# A three-helix minibinder against a Blautia cold-shock protein

The starting design is a 66-residue minibinder that lays two of its three helices against a cold-shock protein from Blautia. All structures here are computed, and every verdict on binding is likewise a prediction with no measurement behind it.

Target sequence: MKHLKMEKSDYKRGRINKVYGTVKYYNQQKCYGFIGTSDGKEYFFHISGLNKNYGGKPNADDNVEFKVSEPNDKGSVCAYNVKPILTLNMVRKALGKEHLHLKSKKDEYGNRVWLVLDDNNTIQTSDKGMSLEEVWDYVNDYQELLDDSMKYPCGC

Starting binder: MSPFEELFELAELLSESDLSEETEERYYSLYNQVMSIIRRGGGSPEDREEIRRLIRRMREIIESSQ

Modelled complex:
């Protein structure tokens, strides 16, 4: 049988038009927010458009994948089926399993960065701070090192 | 009840549902039609009636999957 599982006609439904972005703002009282993309555009979303696997409320700085609706008569679009790629809730959960937690600070440019601390509040990472993606890599490498601990630790 | 409040209820029901990918796409196709009407203003009696029909179909999709 041929590979007709996914056809190119699915463009119309946005199946191929996956977009990646970062939650810029979420208003909990009104249940809407905006997702920013690297080209500087912002896309409105309502909490009703979150994918069912979005664990909890959205947070600013959450990295997400989403689809963009067809424009309406005024050319407006919205984000829908917003899926978590890497969220603050995910990072906190993974760190918590290792008895670690986050503390934020500002870097020299004013951007938020993150420090990883243990239960004694001892900094485990560079005091320059890390992005959320870098923290995610850290906790996954930490778990990988524990799993492979006696064989050969990589470049530490 | 505003259309946003009904959509919020459906999102909660959806979060408790186990829809196939195909069924989920049908749900979001209807969702996008509702959002299109709302974002263009959506206040006419015809628009409000159409929103209600679309929301009812979205609810039926979820309930038939239970």
């Amino acid at each position: 049988m041929k590979h007709l599982k996914m056809e190119k006609s699915d463009y119309k439904r946005g199946r191929i038009n996956k977009v990646y972005g970062t939650v810029k703002y979420y208003n909990q009282q009104k249940c809407y927010g905006f997702i920013g993309t690297s080209d500087g555009k912002e896309y409105f979303f309502h909490i009703s458009g979150l994918n069912k696997n979005y664990g909890g409320k959205p947070n600013a700085d959450d990295n997400v994948e989403f689809k963009v609706s067809e424009p309406n008569d005024k050319g407006s679009v919205c984000a829908y089926n917003v899926k978590p790629i890497l969220t603050l809730n995910m990072v906190r959960k993974a760190l918590g399993k290792e008895h670690l937690h986050l503390k934020s600070k500002k870097d020299e440019y004013g951007n938020r960065v993150w420090l990883v601390l243990d239960d004694n509040n001892t900094i485990q990472t560079s005091d320059k701070g890390m992005s959320l993606e870098e923290v995610w890599d850290y906790v996954n490498d930490y778990q990988e090192l524990l799993d492979d601990s006696m064989k050969y630790p990589c470049g530490c | 009840m505003s259309p946003f409040e009904e959509l919020f209820e459906l999102a909660e029901l959806l979060s408790e549902s186990d829809l196939s990918e195909e069924t989920e796409e049908r749900y979001y196709s209807l969702y996008n039609q509702v959002m299109s009407i709302i974002r263009r203003g959506g206040g006419s009696p015809e628009d409000r009636e159409e929103i209600r029909r679309l929301i009812r179909r979205m609810r039926e999709i979820i309930e038939s999957s239970q």

On binder helix 1, F4, F8 and A11 rest against target H46, I47 and S48, respectively, and D18 in the following loop forms a salt bridge with target K52. Helix 2 runs from E25, paired with target K67, through Y28, Y31 and N32, which gather around target Y80, to M35 and R39, which meet target C78, F44 and V77.

Mutations always refer to the binder. Each mutant is built from and compared with the template, the most favorable design up to that point, beginning with the starting sequence.

## 1. N32Q

N32Q is expected to hurt binding. In the template, this helix 2 asparagine lies against the ring of target Y80. Glutamine keeps the amide but carries it one methylene farther out, and the mutant cannot be placed reliably on the target. The extra length and flexibility may suit this spot poorly.

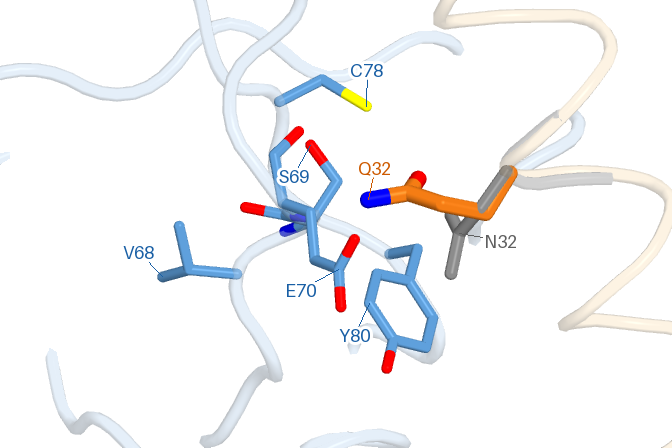
N32Q is overlaid on the template pose near target S69, C78 and Y80, with the old side chain gray, the new one orange and target residues blue. Only one of the repeated predictions is pictured each time, with dashes for its possible hydrogen bonds; the text counts only contacts that most of the models share.

## 2. Y28K

Y28K is predicted to be deleterious. The helix 2 tyrosine hydrogen-bonds to the backbone of target L50 while leaning on target Y80 and N81. With lysine, the binding geometry becomes uncertain. A thin, charged chain probably cannot replace the broad surface that a ring offers these loop residues.

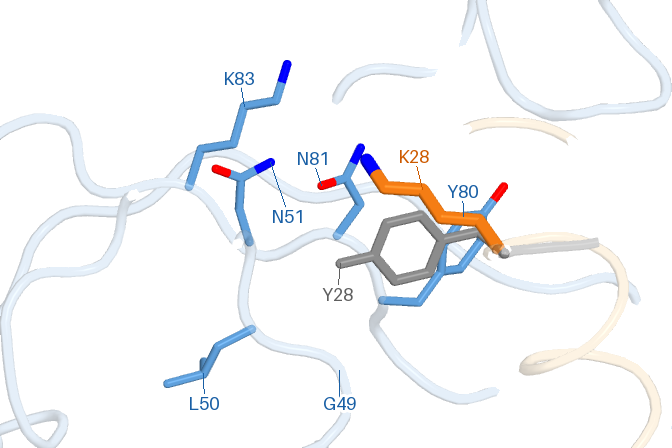
Y28K is overlaid on the template pose beside target L50, Y80 and N81.

## 3. L7K+S17T

L7K+S17T is a poorer predicted binder. Both positions are peripheral: L7 on helix 1 grazes target S48, and S17 in the loop grazes target K52. The mutant has no well-defined docking arrangement. Such marginal contacts do not explain the loss, and neither mutation can be singled out.

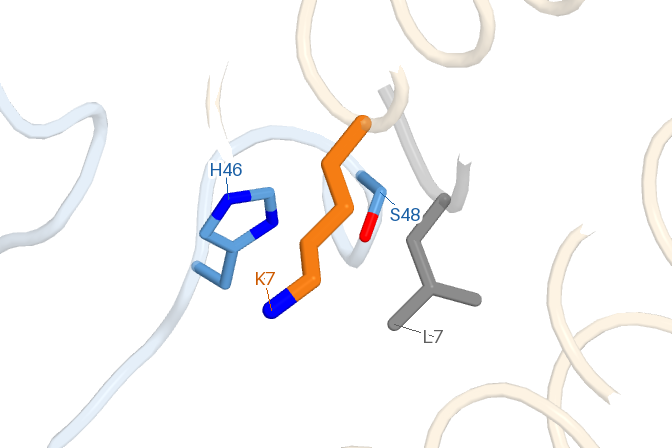
L7K is shown with target H46 and S48.

## 4. E24Q+Y31K

For E24Q+Y31K, the predicted effect is negative. On helix 2, E24 only brushes target N51, K52 and N81. Y31 is much more involved, hydrogen-bonding to target S48 and the G49 backbone and lying against both, as well as target Y80. The mutant's placement is unresolved. Losing the ring is a plausible cause, but the removal of the charge at position 24 may also contribute.

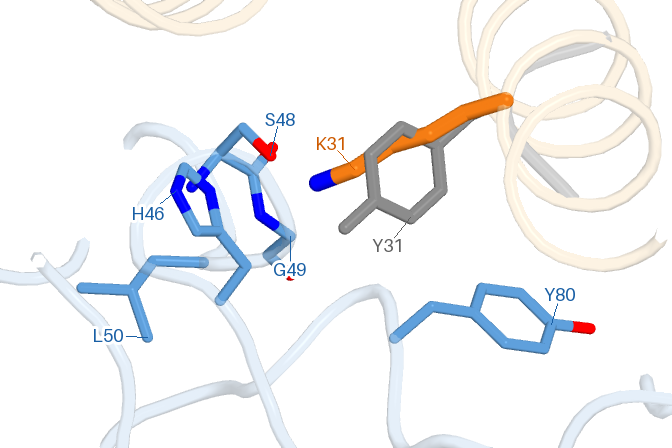
Y31K is overlaid on the template pose near target S48, G49 and Y80.

## 5. Y28E

Y28E is predicted to bind worse. Glutamate replaces the ring that meets target L50, Y80 and N81, and again no dependable complex emerges. Since both charges fare poorly at position 28, the likely problem is the missing tyrosine, with its flat face and hydroxyl, rather than the sign of the charge.

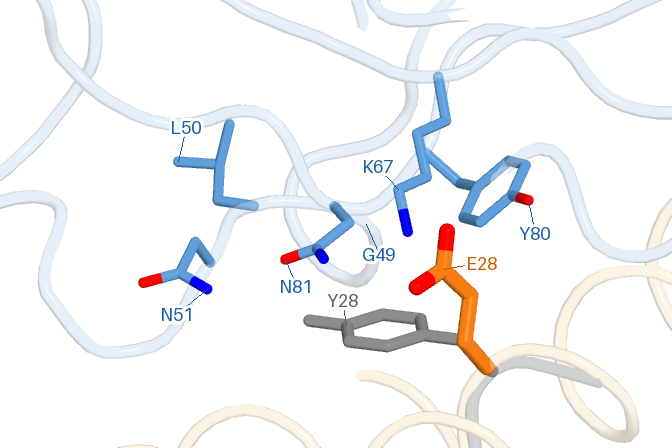
Y28E is overlaid on the template pose among target L50, K67, Y80 and N81.

## 6. Y31H+S36H

Y31H+S36H is expected to help, and it becomes the template. H31 preserves the contact and hydrogen bond with target S48, although the smaller ring gives up target G49 and Y80. Farther along helix 2, S36 only skimmed target N72, whereas H36 lies against target N72 and V77 and hydrogen-bonds to the target E70 backbone.

The binder also shifts. Its E25 now touches and hydrogen-bonds to target Y80, its N32 reaches target S69, and its Y28 loses the bond to the target L50 backbone. Better coverage of the loop around target N72 may account for the gain, but the two mutations and the movement cannot be separated.

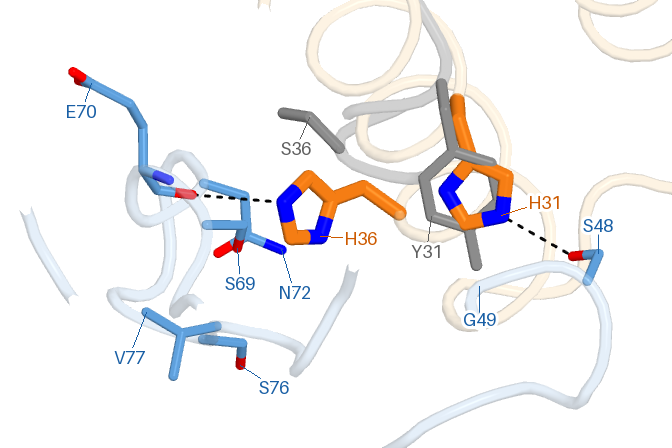
Y31H and S36H are shown with target S48, G49, E70, N72 and V77.

## 7. E24D

E24D is predicted to be strongly deleterious. In this template, E24 makes only a glancing contact with target N81, yet shortening it leaves the complex poorly defined. The contacts do not explain so large an effect. Aspartate favors helices less than glutamate does, so a disturbance of helix 2 is one possibility.

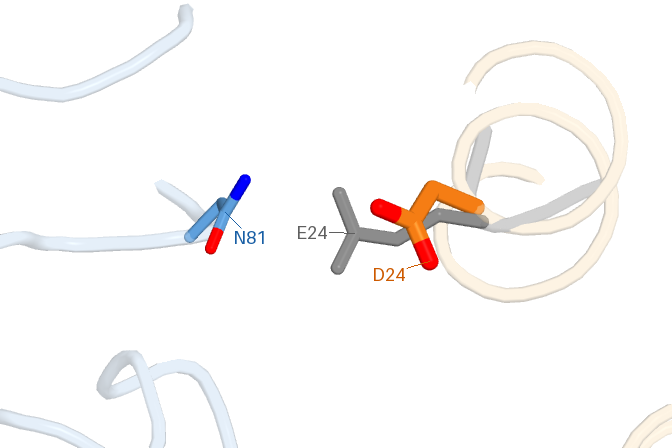
E24D is overlaid on the template pose next to target N81.

## 8. A11S+H36K+I55L

A11S+H36K+I55L is a much poorer predicted binder. A11 on helix 1 now only just reaches target S48, and I55 on helix 3 has no lasting contact with the target. H36 has the most to lose, given its contacts with target E70, N72 and V77. The mutant finds no convincing position. A charged lysine beside the nonpolar target V77 is a reasonable suspect, though it is not tested alone.

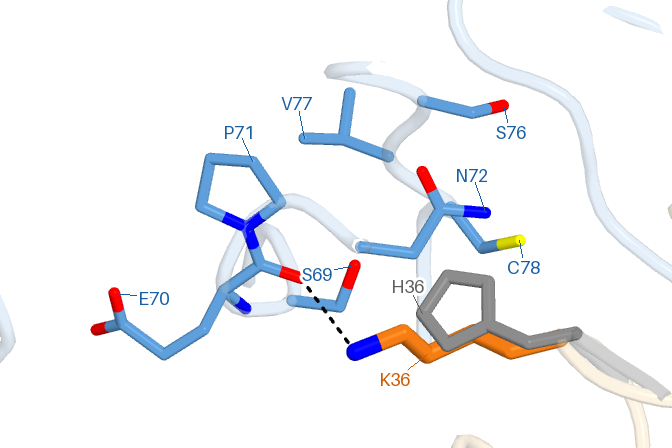
H36K is shown with target E70, N72 and V77.

## 9. F8W+E21R+E25R

F8W+E21R+E25R is expected to hurt badly, and its orientation on the target is uncertain. Tryptophan adds bulk where F8 on helix 1 meets target C31 and I47. On helix 2, E21 lies at the edge of contact with target K67, while E25 forms a salt bridge with that lysine and a hydrogen bond with target Y80. The arginines put positive charge where negative charge complemented the target. Repulsion, crowding or both could be responsible.

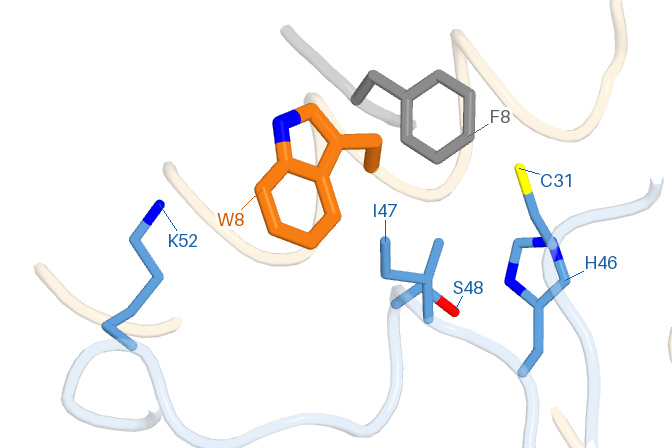
F8W is shown with target C31, H46 and I47.

## 10. S17T+E25Q+Y28E

S17T+E25Q+Y28E is predicted to bind far worse, with no trustworthy model of the complex. Loop residue S17 is only loosely associated with target K52. The helix 2 mutations remove more: glutamine cannot keep the salt bridge from E25 to target K67, and glutamate lacks the ring that Y28 sets against target Y80 and N81. Y28E was unfavorable alone on the starting design, so it probably contributes here.

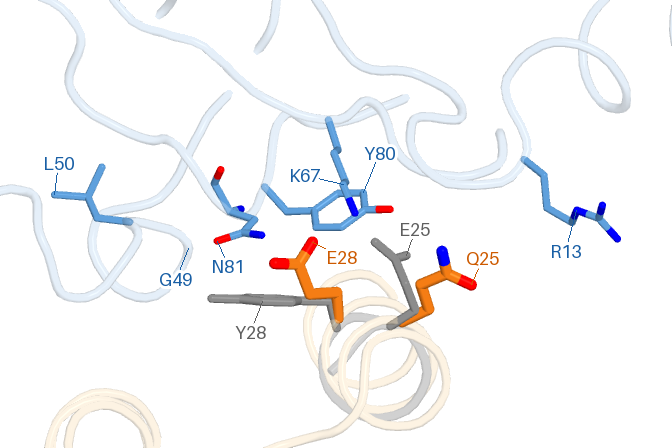
Y28E and E25Q are overlaid on the template pose near target K67, Y80 and N81.

## 11. N32Y

The predicted effect of N32Y is negative. N32 sits among target S69, C78 and Y80. Tyrosine still docks, keeping target S69 and Y80 but exchanging C78 for E70. Together with N32Q, this suggests that a compact side chain fits here better than a longer one, even a ring that finds a new neighbor.

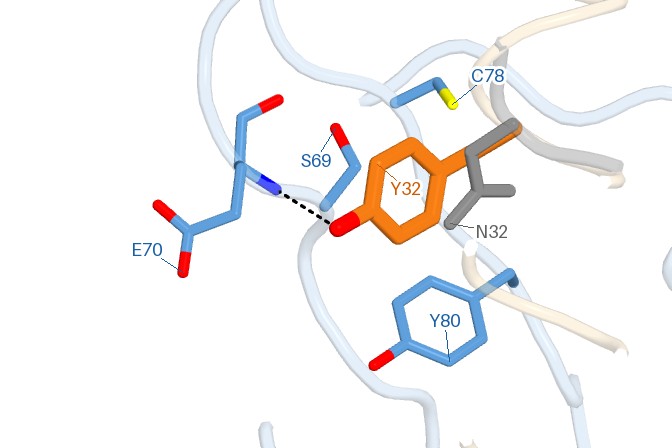
N32Y is shown with target S69, E70, C78 and Y80.

## 12. R39F

R39F is expected to hurt severely. This helix 2 arginine rests on target F44 and hydrogen-bonds to the target V77 backbone. Although phenylalanine might seem a natural partner for another aromatic ring, the mutant has no reliable binding mode. It forfeits the hydrogen bond, and its rigid ring may be unable to follow the path of a slender, flexible chain.

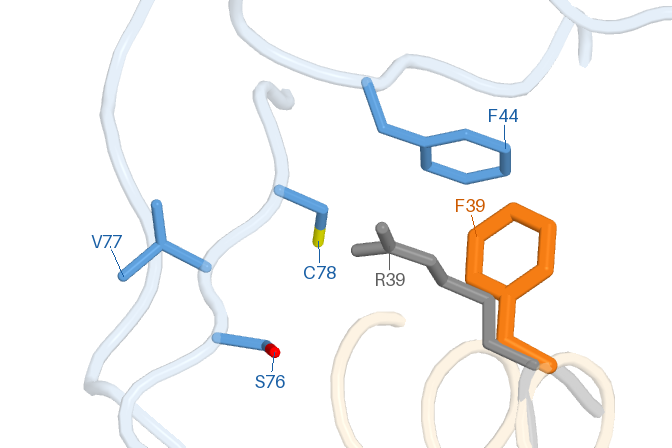
R39F is overlaid on the template pose beside target F44, S76, V77 and C78.

## 13. H31N

H31N is a poorer predicted binder. H31 both touches and hydrogen-bonds to target S48, and with asparagine the binder's position becomes doubtful. An amide can also form hydrogen bonds, so polarity alone seems insufficient. The reach and flat surface shared by histidine and tyrosine probably matter.

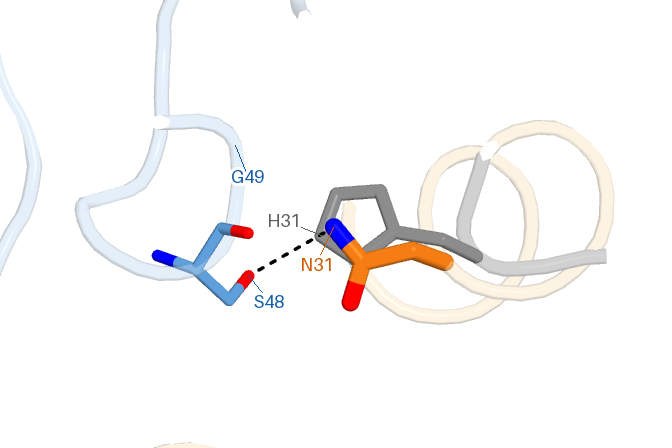
H31N is shown with target S48 and G49.

## 14. F8I

F8I is predicted to be beneficial and is carried into the template. Phenylalanine touches target C31 and I47, whereas isoleucine retains only I47. No new contact accounts for the improvement. A smaller, branched hydrophobic group may simply seat helix 1 more comfortably, which would also be consistent with the poor showing of the mutant containing F8W.

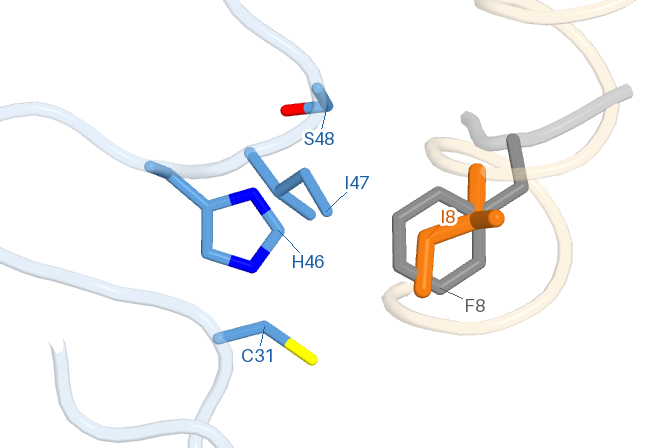
F8I is shown with target C31, H46 and I47.

## 15. A11S

A11S is predicted to be neutral, so the template keeps alanine. Both small side chains rest against target S48, and the added hydroxyl gains no hydrogen bond to the target. This tolerance hints that the other mutations caused the loss in mutant 8, although that template was different.

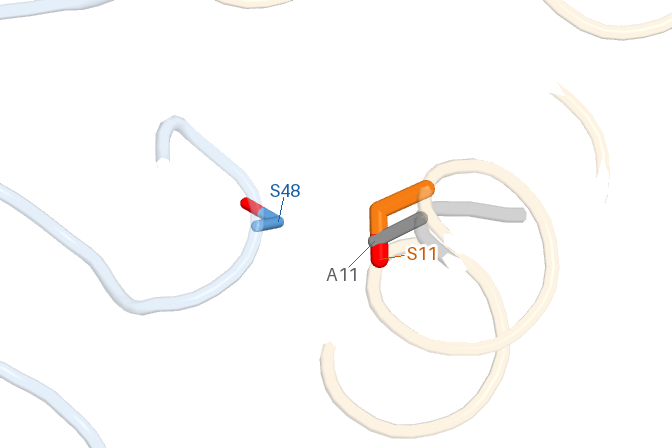
A11S is shown facing target S48.

## 16. S15K+H36L+R39M

S15K+H36L+R39M is predicted to bind better and replaces the template. On helix 1, K15 touches target K52 as serine did. L36 gives up the hydrogen bond to the target E70 backbone but stays against target N72 and V77, and its own backbone bonds to that asparagine. M39 loses arginine's bond to the target V77 backbone while spreading across target F44, S76, V77 and C78. Flexible, nonpolar methionine plausibly adapts to this largely hydrophobic patch in a way phenylalanine could not.

Elsewhere, binder I8 gains contact with target H46, and binder L14 and E24 with target K52. Binder E25 lets go of target Y80, and binder N32 no longer rests against target S69. The benefit belongs to the combination, since none of these mutations is isolated.

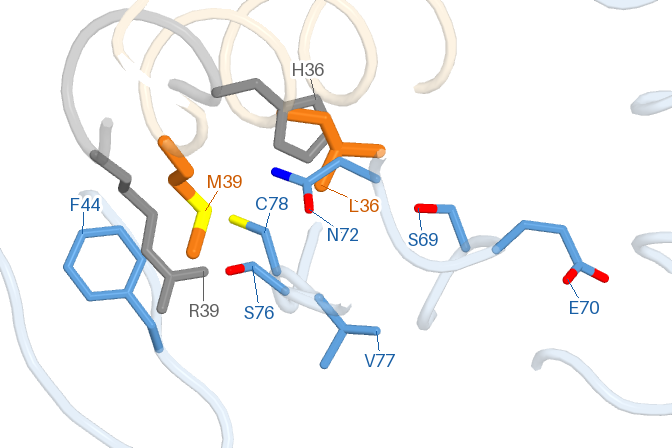
H36L and R39M are shown with target F44, N72, S76, V77 and C78.

## The resulting design

Mutant 16 is the best design overall. It differs from the start by F8I+S15K+Y31H+S36L+R39M, is predicted to bind far better, and has a confidently modelled interface.

Final binder: MSPFEELIELAELLKESDLSEETEERYYSLHNQVMLIIMRGGGSPEDREEIRRLIRRMREIIESSQ

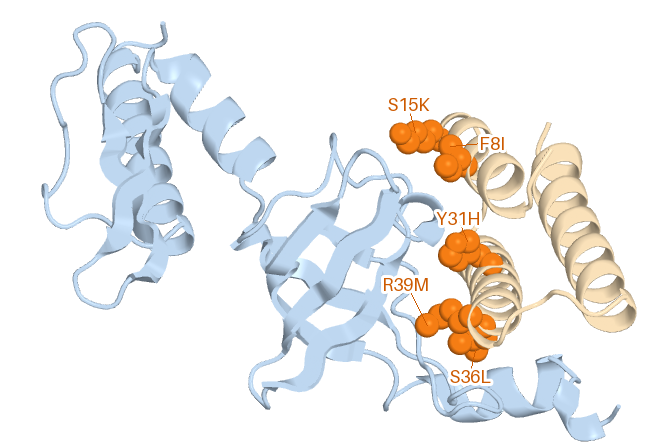
The final complex is shown with the target pale blue, the binder pale orange and the side chains that differ from the start as orange spheres.

## What this target wants

The predictions favor an interface carried mainly by binder helix 2. Tyrosine suits position 28, where in the final model it lies against target N51, Y80 and N81 and bonds to the backbones of target L50 and K52. Position 31 favors a hydrogen-bonding ring facing target S48 and G49, and position 32 a compact asparagine between target S69 and Y80. Beyond these, binder M35, L36 and M39 lay nonpolar chains over the patch formed by target F44, V77 and C78.

Charged residues flank these contacts in the final model: binder E24 pairs with target K52, binder E25 with target R13 and K67, and binder R40 with target D73. On helix 1, F4 meets target H46, isoleucine is preferred to phenylalanine at position 8 beside target I47, and either alanine or serine serves at position 11.

The single mutations argue against aspartate at binder position 24, lysine or glutamate at 28, asparagine at 31, glutamine or tyrosine at 32, and phenylalanine at 39. Tryptophan at 8, lysine at 31 or 36, and loss of the negative charge at 25 also look unfavorable in the predictions, though that evidence comes only from combinations.